# Substitutions in a minibinder against a Breznakia SH3 domain-containing protein

The target was an SH3 domain-containing protein from Breznakia, or possibly one domain of it.

Target sequence: MEVYVIENHDGEGKFPTFPKGSKVENIIPCKQYTYWSSGVIDGYETYIPNTYIENNCLNCDYNPTELVVKAKDCVELIKVVFDWGYVKSKHGEYGWLPFGILYMK

Starting binder sequence: PPPRRASRRARRNEEPQSPEGMRLLRRLAALLVRNGLMTEEEARLFIEANKYYDGEEFARWLEQ

Backbone model:
């Protein structure tokens, strides 16, 4: 689904893709981000959707890297997870953006 | 996703959306399911996760 960005986003963090089965350590539910937890995967501190964690391991491949975009950029929305969208840029790069900065049409 | 900069999350309200805001949020969730962007089960979690945000963010998806 094609959407466009309504404000700039300076992406934070560059992460490798963590494969399904990766252990998530130091899991702490986020008070401010419903259904997200902080944790450590392969030494990287990041946030993980609670639905991606099963028996303290990832239940799917996961790359938490945020995309860097400018307002009016078009991106392909791949999926929505709580308050974030996972998107593909016009240059073929994948990343996360806050859902609230995405606009249909 | 890494921790977001203080912006959208900083506007989280103490109370859930009004009935009208909840209606808009449910309509948005249904649109996302129809477009294959989430499952029906994920839509229930999406609604619960977003009920404390201003309805203005959801209306942008539906006003066009």
């Amino acid at each position: 689904m094609e959407v466009y960005v309504i404000e700039n986003h300076d992406g934070e963090g560059k992460f490798p893709t963590f494969p399904k089965g990766s252990k998530v350590e130091n899991i702490i539910p986020c008070k401010q981000y419903t259904y997200w937890s902080s944790g450590v995967i392969d030494g990287y501190e990041t946030y993980i959707p609670n639905t991606y964690i099963e028996n303290n391991c990832l239940n799917c491949d996961y790359n938490p890297t945020e995309l860097v975009v400018k307002a009016k950029d078009c991106v392909e929305l791949i999926k929505v997870v709580f308050d974030w969208g996972y998107v593909k840029s016009k240059h073929g790069e994948y990343g996360w953006l806050p859902f609230g900065i995405l606009y249909m049409k | 996703p890494p921790p977001r900069r203080a912006s959208r999350r900083a506007r989280r309200n103490e109370e859930p959306q009004s009935p009208e805001g909840m209606r808009l949020l449910r309509r948005l969730a249904a649109l996302l399911v129809r477009n294959g962007l989430m499952t029906e089960e994920e839509a229930r979690l999406f609604i619960e996760a977003n009920k404390y945000y201003d309805g203005e963010e959801f209306a942008r998806w539906l006003e066009q």

All structures were computed, and binding changes reflect how a structure prediction model scored each variant's interface, not measurements.

## The N-terminal tail and the loop after helix 1

The first variant changed R to Q at position 9, in the binder's N-terminal tail, where the arginine had no consistent contact with the target. Predicted binding was essentially unchanged, so the starting design remained the parent, the best design so far and the base for further substitutions. Q9 found no steady partner either, and binder R5 lost its salt bridge to target E12, an interaction that apparently mattered little.

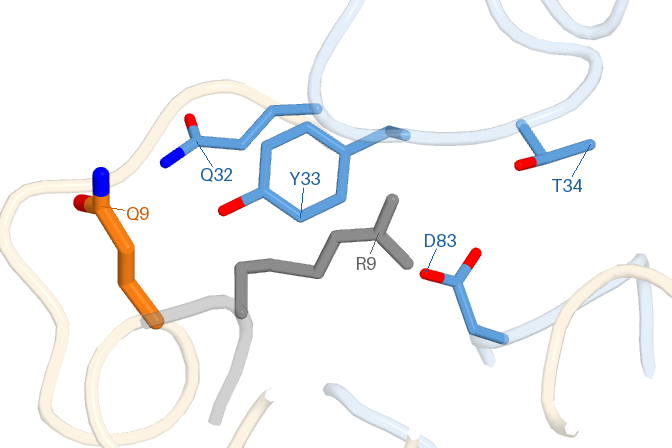
R to Q at position 9, with the old side chain in gray, the new one in orange, and target Q32, Y33, T34 and D83 in blue. These views use one predicted model apiece and draw its polar contacts as dashes; the discussion ignores those that don't recur across predictions.

The next variant combined P to L at position 2 with M to I at position 38. In the tail, P2 had rested against target E12 and E66, while M38, in the loop after helix 1, had touched target V80. The pair was predicted to boost binding, and this variant became the parent. L2 lay against target Y47 and E66, and I38 kept the V80 contact, although binder L32 and W61 lost touch with target V80 and M1, respectively. Leucine may have reached the tyrosine ring more easily, or branched isoleucine may have steadied the loop, but neither substitution was tested alone.

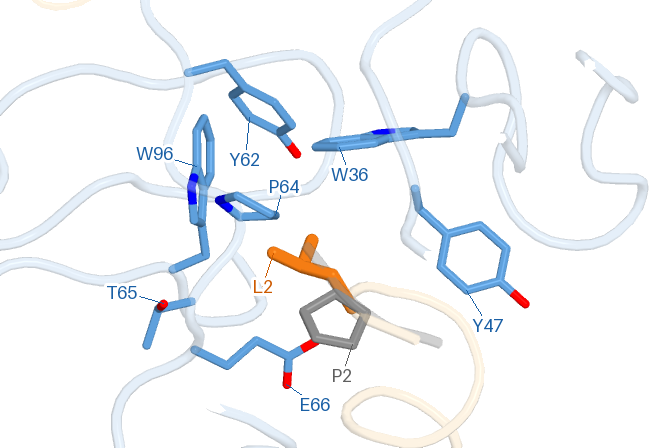
P to L at position 2, shown with target residues including Y47, P64 and E66.

## Helices 1 and 3 around target F99

In helix 3, E to I at position 57 replaced a glutamate that only grazed target G100. This variant came out ahead in the prediction and was carried forward. I57 packed against target F99 and G100, and binder W61 regained its contact with target M1. A charged carboxylate is costly to shield from water, so a nonpolar residue plausibly suited the edge of this hydrophobic patch better.

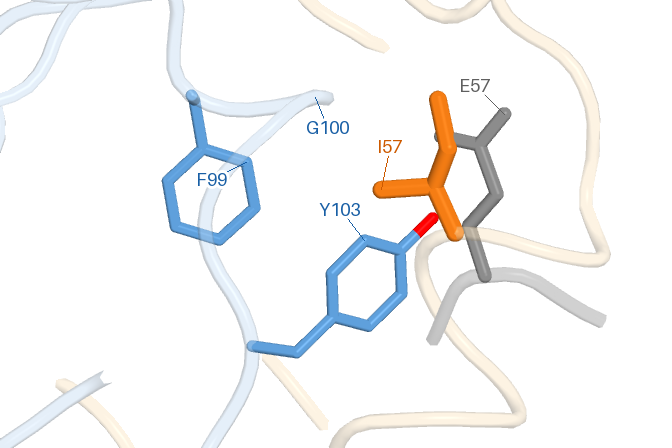
E to I at position 57, beside target F99, G100 and Y103.

I to S at position 57 then exchanged that isoleucine, with its contacts to target F99 and G100, for a small polar residue. The variant was level with the parent by the score, and I57 stayed. S57 only brushed G100, while binder P1 gained contacts with target W36, P64 and W84. Since serine did about as well without the packing, the earlier gain may have owed more to removing glutamate than to adding isoleucine, though the new tail contacts could also have compensated.

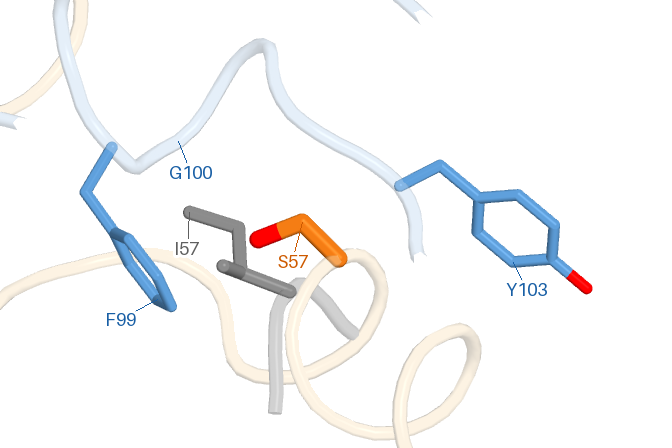
I to S at position 57, with target F99, G100 and Y103.

In helix 1, L to N at position 28 altered another residue that lay against target F99. The substitution was predicted to diminish binding and was dropped. N28 touched target F99 and M104, but the binder shifted. Its R5 gained a hydrogen bond to target Y62, and its R27 and L31 engaged target M104. Meanwhile, binder L37 lost its backbone hydrogen bond to target V80, and W61 left target M1 and V3. A polar amide probably suited the aromatic surface poorly, and the new contacts did not appear to make up for those lost.

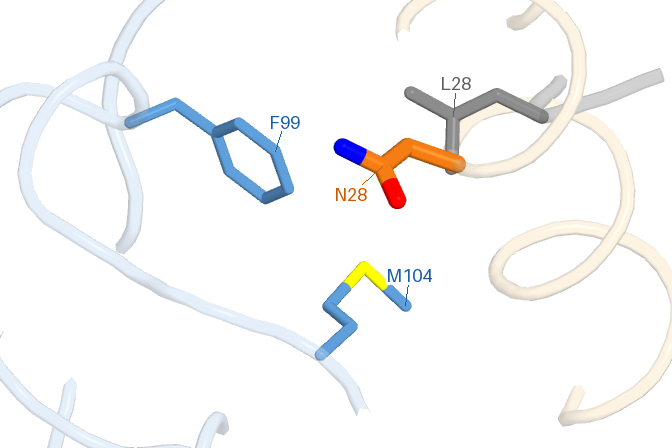
L to N at position 28, next to target F99 and M104.

## The tail and the three helices

One variant paired R to V at position 4 with A to S at position 49. In the parent, the backbone of R4 had hydrogen-bonded to target E66, and A49, in helix 2, had sat against target Y35 and F82. The prediction hardly moved, and neither substitution was kept. V4 made only glancing contact with target E12, whereas S49 retained both aromatic partners. Serine was probably close enough to alanine in size to occupy the same space.

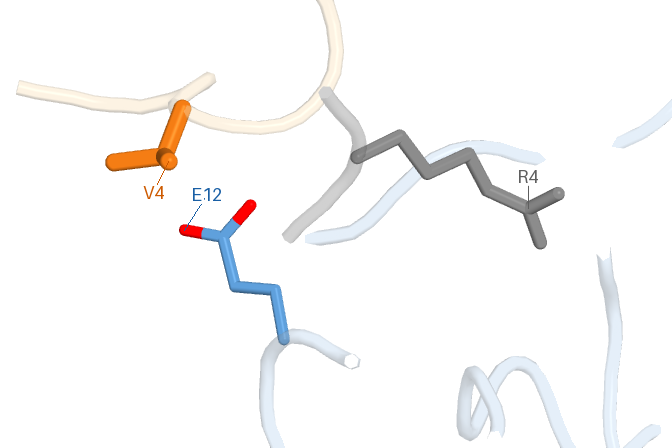
R to V at position 4, with target E12 and the old binder superimposed on the new pose.

R to H at position 5 came together with R to K at position 60. R5 had only skimmed target D10, Y33, E66 and W84, and R60, in helix 3, had leaned on target Y103. This variant finished about even with the parent, which was retained. H5 packed against target E12 and hydrogen-bonded to it, K60 kept the Y103 contact, and binder P1 settled against target W36, P64 and W84. Lysine's long side chain probably stood in for arginine's, and the extra tail contacts brought no evident net benefit.

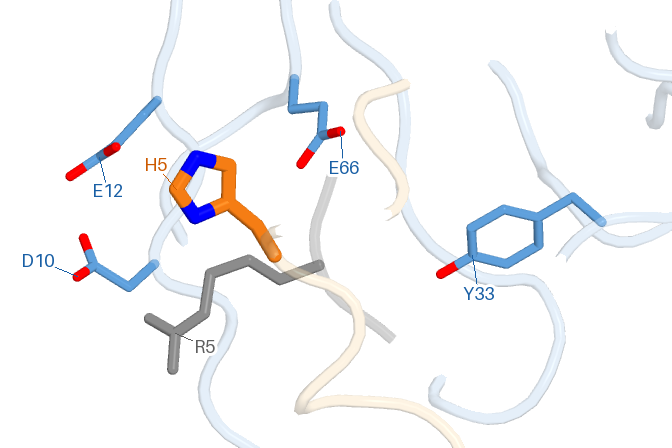
R to H at position 5, among target D10, E12, Y33 and E66.

Another variant joined L to F at position 28 with I to S at position 57. Both original residues had touched target F99, and I57 had also touched G100. The result was far inferior by the score and was discarded. The binder could not be placed with confidence, so there were no reliable contacts to read. Because S57 alone had been tolerated in the same parent, suspicion fell on F28, by itself or in combination with it. Taken with the asparagine result, this suggested that position 28 needed leucine's shape as well as its hydrophobicity.

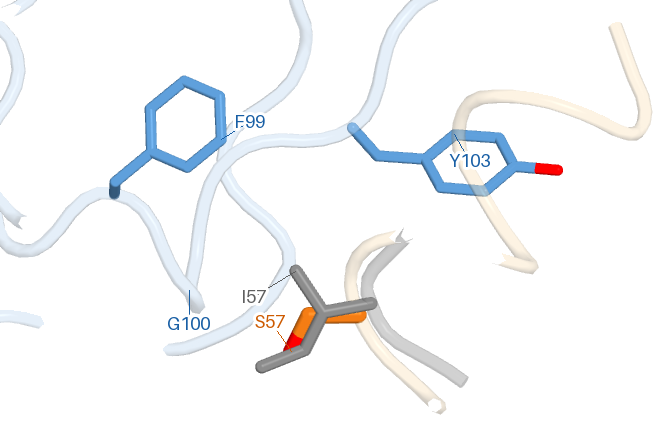
I to S at position 57 in the paired variant, with target F99, G100 and Y103.

## The loop at target V80 and helix 2 at target Y35

L to A at position 37 shortened a loop residue that lay against target M1, L77 and I78 and shared a backbone hydrogen bond with target V80. Predicted binding held steady, and the parent kept its leucine. A37 gave up the packing but preserved the hydrogen bond. Such a bond requires no particular side chain, so the placement of the backbone may have mattered more here than the leucine itself.

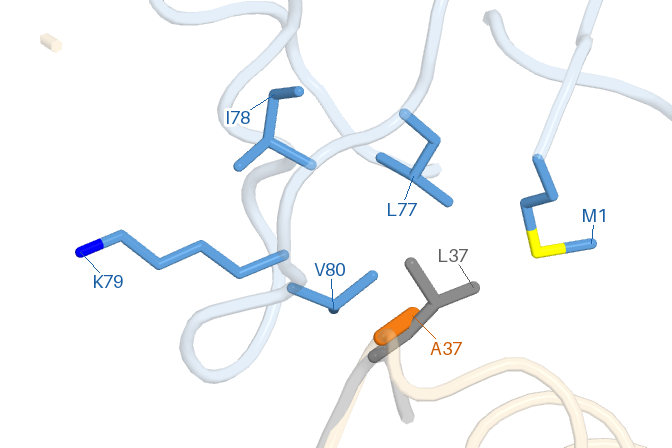
L to A at position 37, with target M1, L77, I78, K79 and V80.

A to G at position 49 removed the methyl group that had met target Y35 and F82. This variant came out far behind in the prediction and was set aside. G49 had only faint contact with target Y35 and D83, although binder L31 gained a contact with target M104. Alanine and serine both have a beta carbon to set against the rings, which glycine lacks. Its absence probably left a gap, and glycine's flexibility may also have destabilized helix 2.

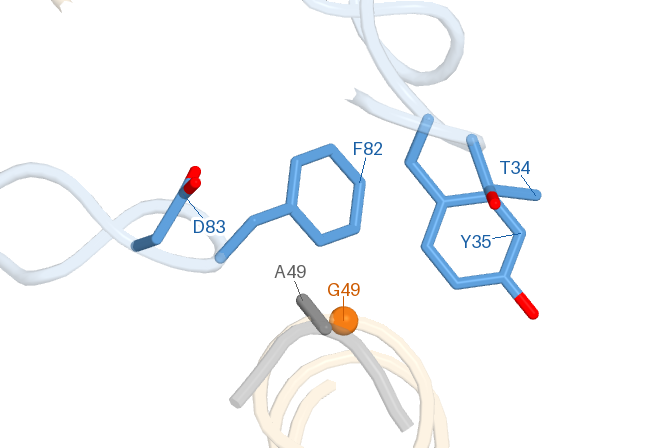
A to G at position 49, with target T34, Y35, F82 and D83.

One residue away, E to M at position 48 replaced a glutamate that also touched target Y35. The score showed no clear difference, so E48 remained. M48 made the same contact, suggesting that either long side chain could lie against the ring and that charge mattered little here.

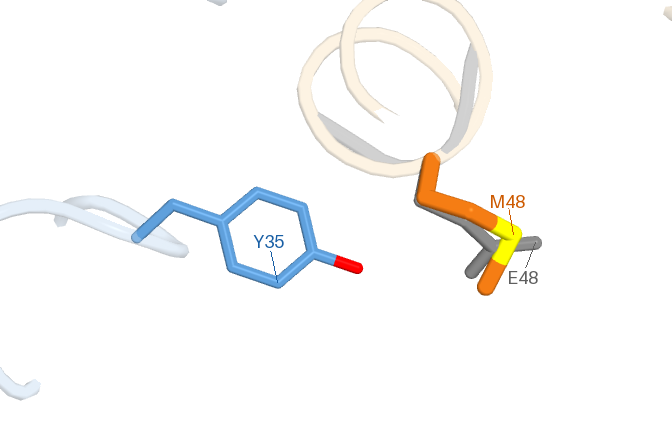
E to M at position 48, alongside target Y35.

## The tail near target E7 and E12

At the tip of the binder, P to K at position 1 changed a residue that, in this parent, only just reached target E45. The variant was neither superior nor inferior by the score and was not adopted. K1 lightly touched target E12 without forming a salt bridge. A charge on a mobile, water-exposed terminus probably had little to contribute.

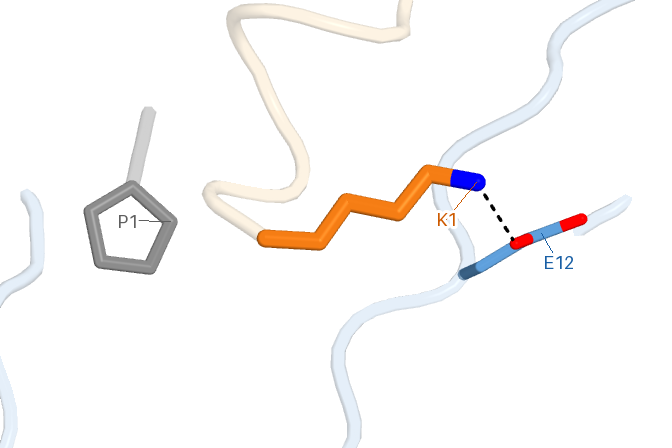
P to K at position 1, with target E12 and the old binder overlaid on the new pose.

Next came R to S at position 9. In the current parent, unlike the starting design, R9 packed against target I6 and E7 and formed a salt bridge with E7. The substitution was predicted to boost binding, giving a new parent. S9 kept only the packing against E7, so the contacts did not explain the gain. A small residue may have let the tail settle more easily than arginine or glutamine did, but glutamine had been tested in a different parent.

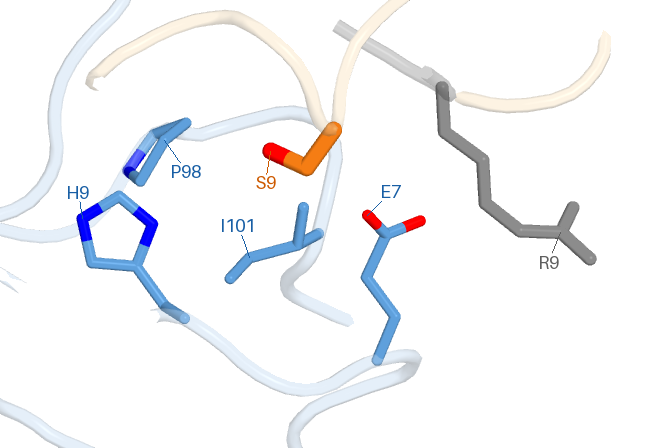
R to S at position 9, with target E7, H9, P98 and I101 and the old binder superimposed on the new pose.

## Contacts with target F99, F82 and Q32

L to G at position 32 removed a helix 1 side chain that rested on target F99. Predicted binding was sharply diminished, and the parent stood. The model found no trustworthy placement for this binder, leaving the cause uncertain. Glycine could have opened a hydrophobic cavity, weakened the helix, or both.

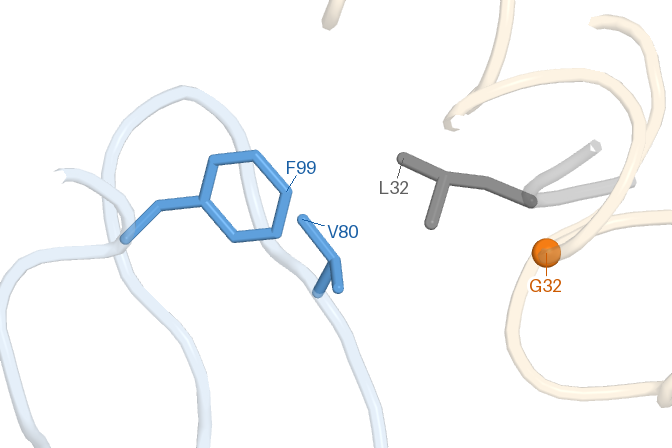
L to G at position 32, with target V80 and F99.

In helix 2, L to Q at position 45 put a polar residue where leucine had contacted target Y35 and F82. The two designs roughly tied in the prediction, and L45 was retained. Q45 touched both rings, and binder S7 gained a hydrogen bond to target E7. Glutamine's methylene groups may have supplied enough nonpolar surface while its amide remained within reach of water.

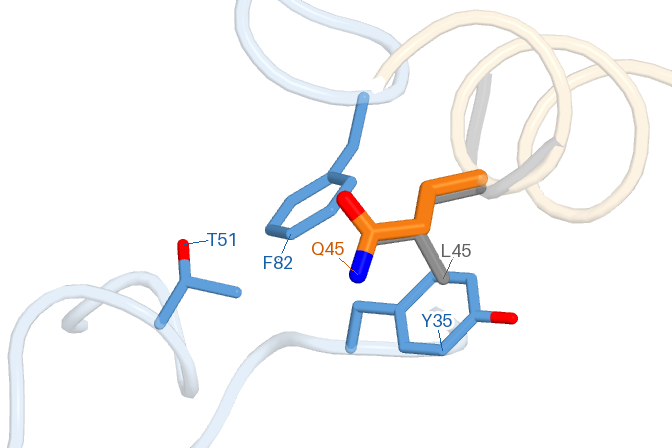
L to Q at position 45, with target Y35, T51 and F82.

R to Q at position 12 changed a tail residue that lay against target Q32 and hydrogen-bonded to its backbone. Binding was predicted to stay much the same, and the substitution was not carried forward. Q12 preserved the hydrogen bond without the packing, and binder S7 again bonded to target E7. Both side chains can donate a hydrogen bond, so the positive charge appeared dispensable.

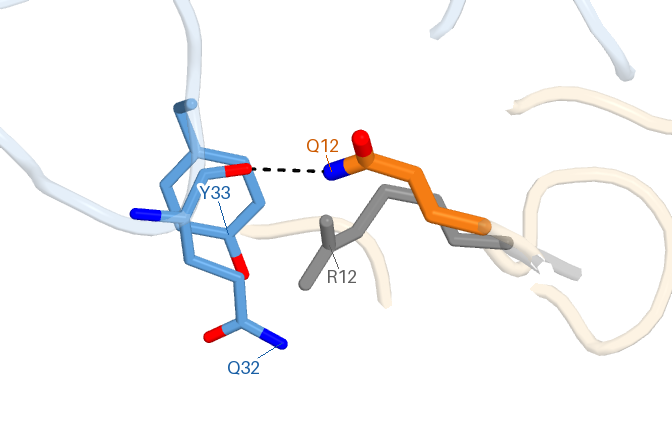
R to Q at position 12, beside target Q32 and Y33.

## The whole interface

The best design overall had this sequence: PLPRRASRSARRNEEPQSPEGMRLLRRLAALLVRNGLITEEEARLFIEANKYYDGEIFARWLEQ

It carried P to L at position 2, R to S at position 9, M to I at position 38 and E to I at position 57. It was far superior to the starting design by the score, and its interface was predicted with confidence.

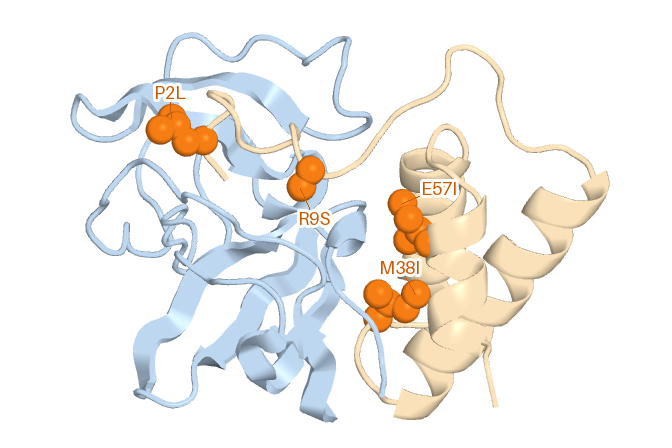
The final complex, with the target in pale blue, the binder in pale orange, and side chains that differ from the start as orange spheres.

The predictions favored a hydrophobic surface around target F99, with leucines at binder positions 28 and 32 and an uncharged residue at 57. Binder F46 spanned target V80 and F99, and binder W61 nestled among target residues including V3, L77, F99 and M104 while hydrogen-bonding to the backbone of L102. Neither was substituted, so their importance was inferred from the structure alone, as was that of the hydrogen bonds from binder N50 and Y53 to target F82 and D83.

Against target Y35 and F82, the predictions favored a small side chain at binder position 49, either alanine or serine, while positions 45 and 48 accepted both polar and nonpolar residues. Position 37 could shrink with its backbone bond to target V80 intact. The tail did better with serine than arginine at 9, but its shifting contacts were otherwise a poor guide to predicted binding. The choices to avoid, by these predictions, were glycine at 32 or 49, glutamate at 57, and asparagine or probably a bulky aromatic ring at 28.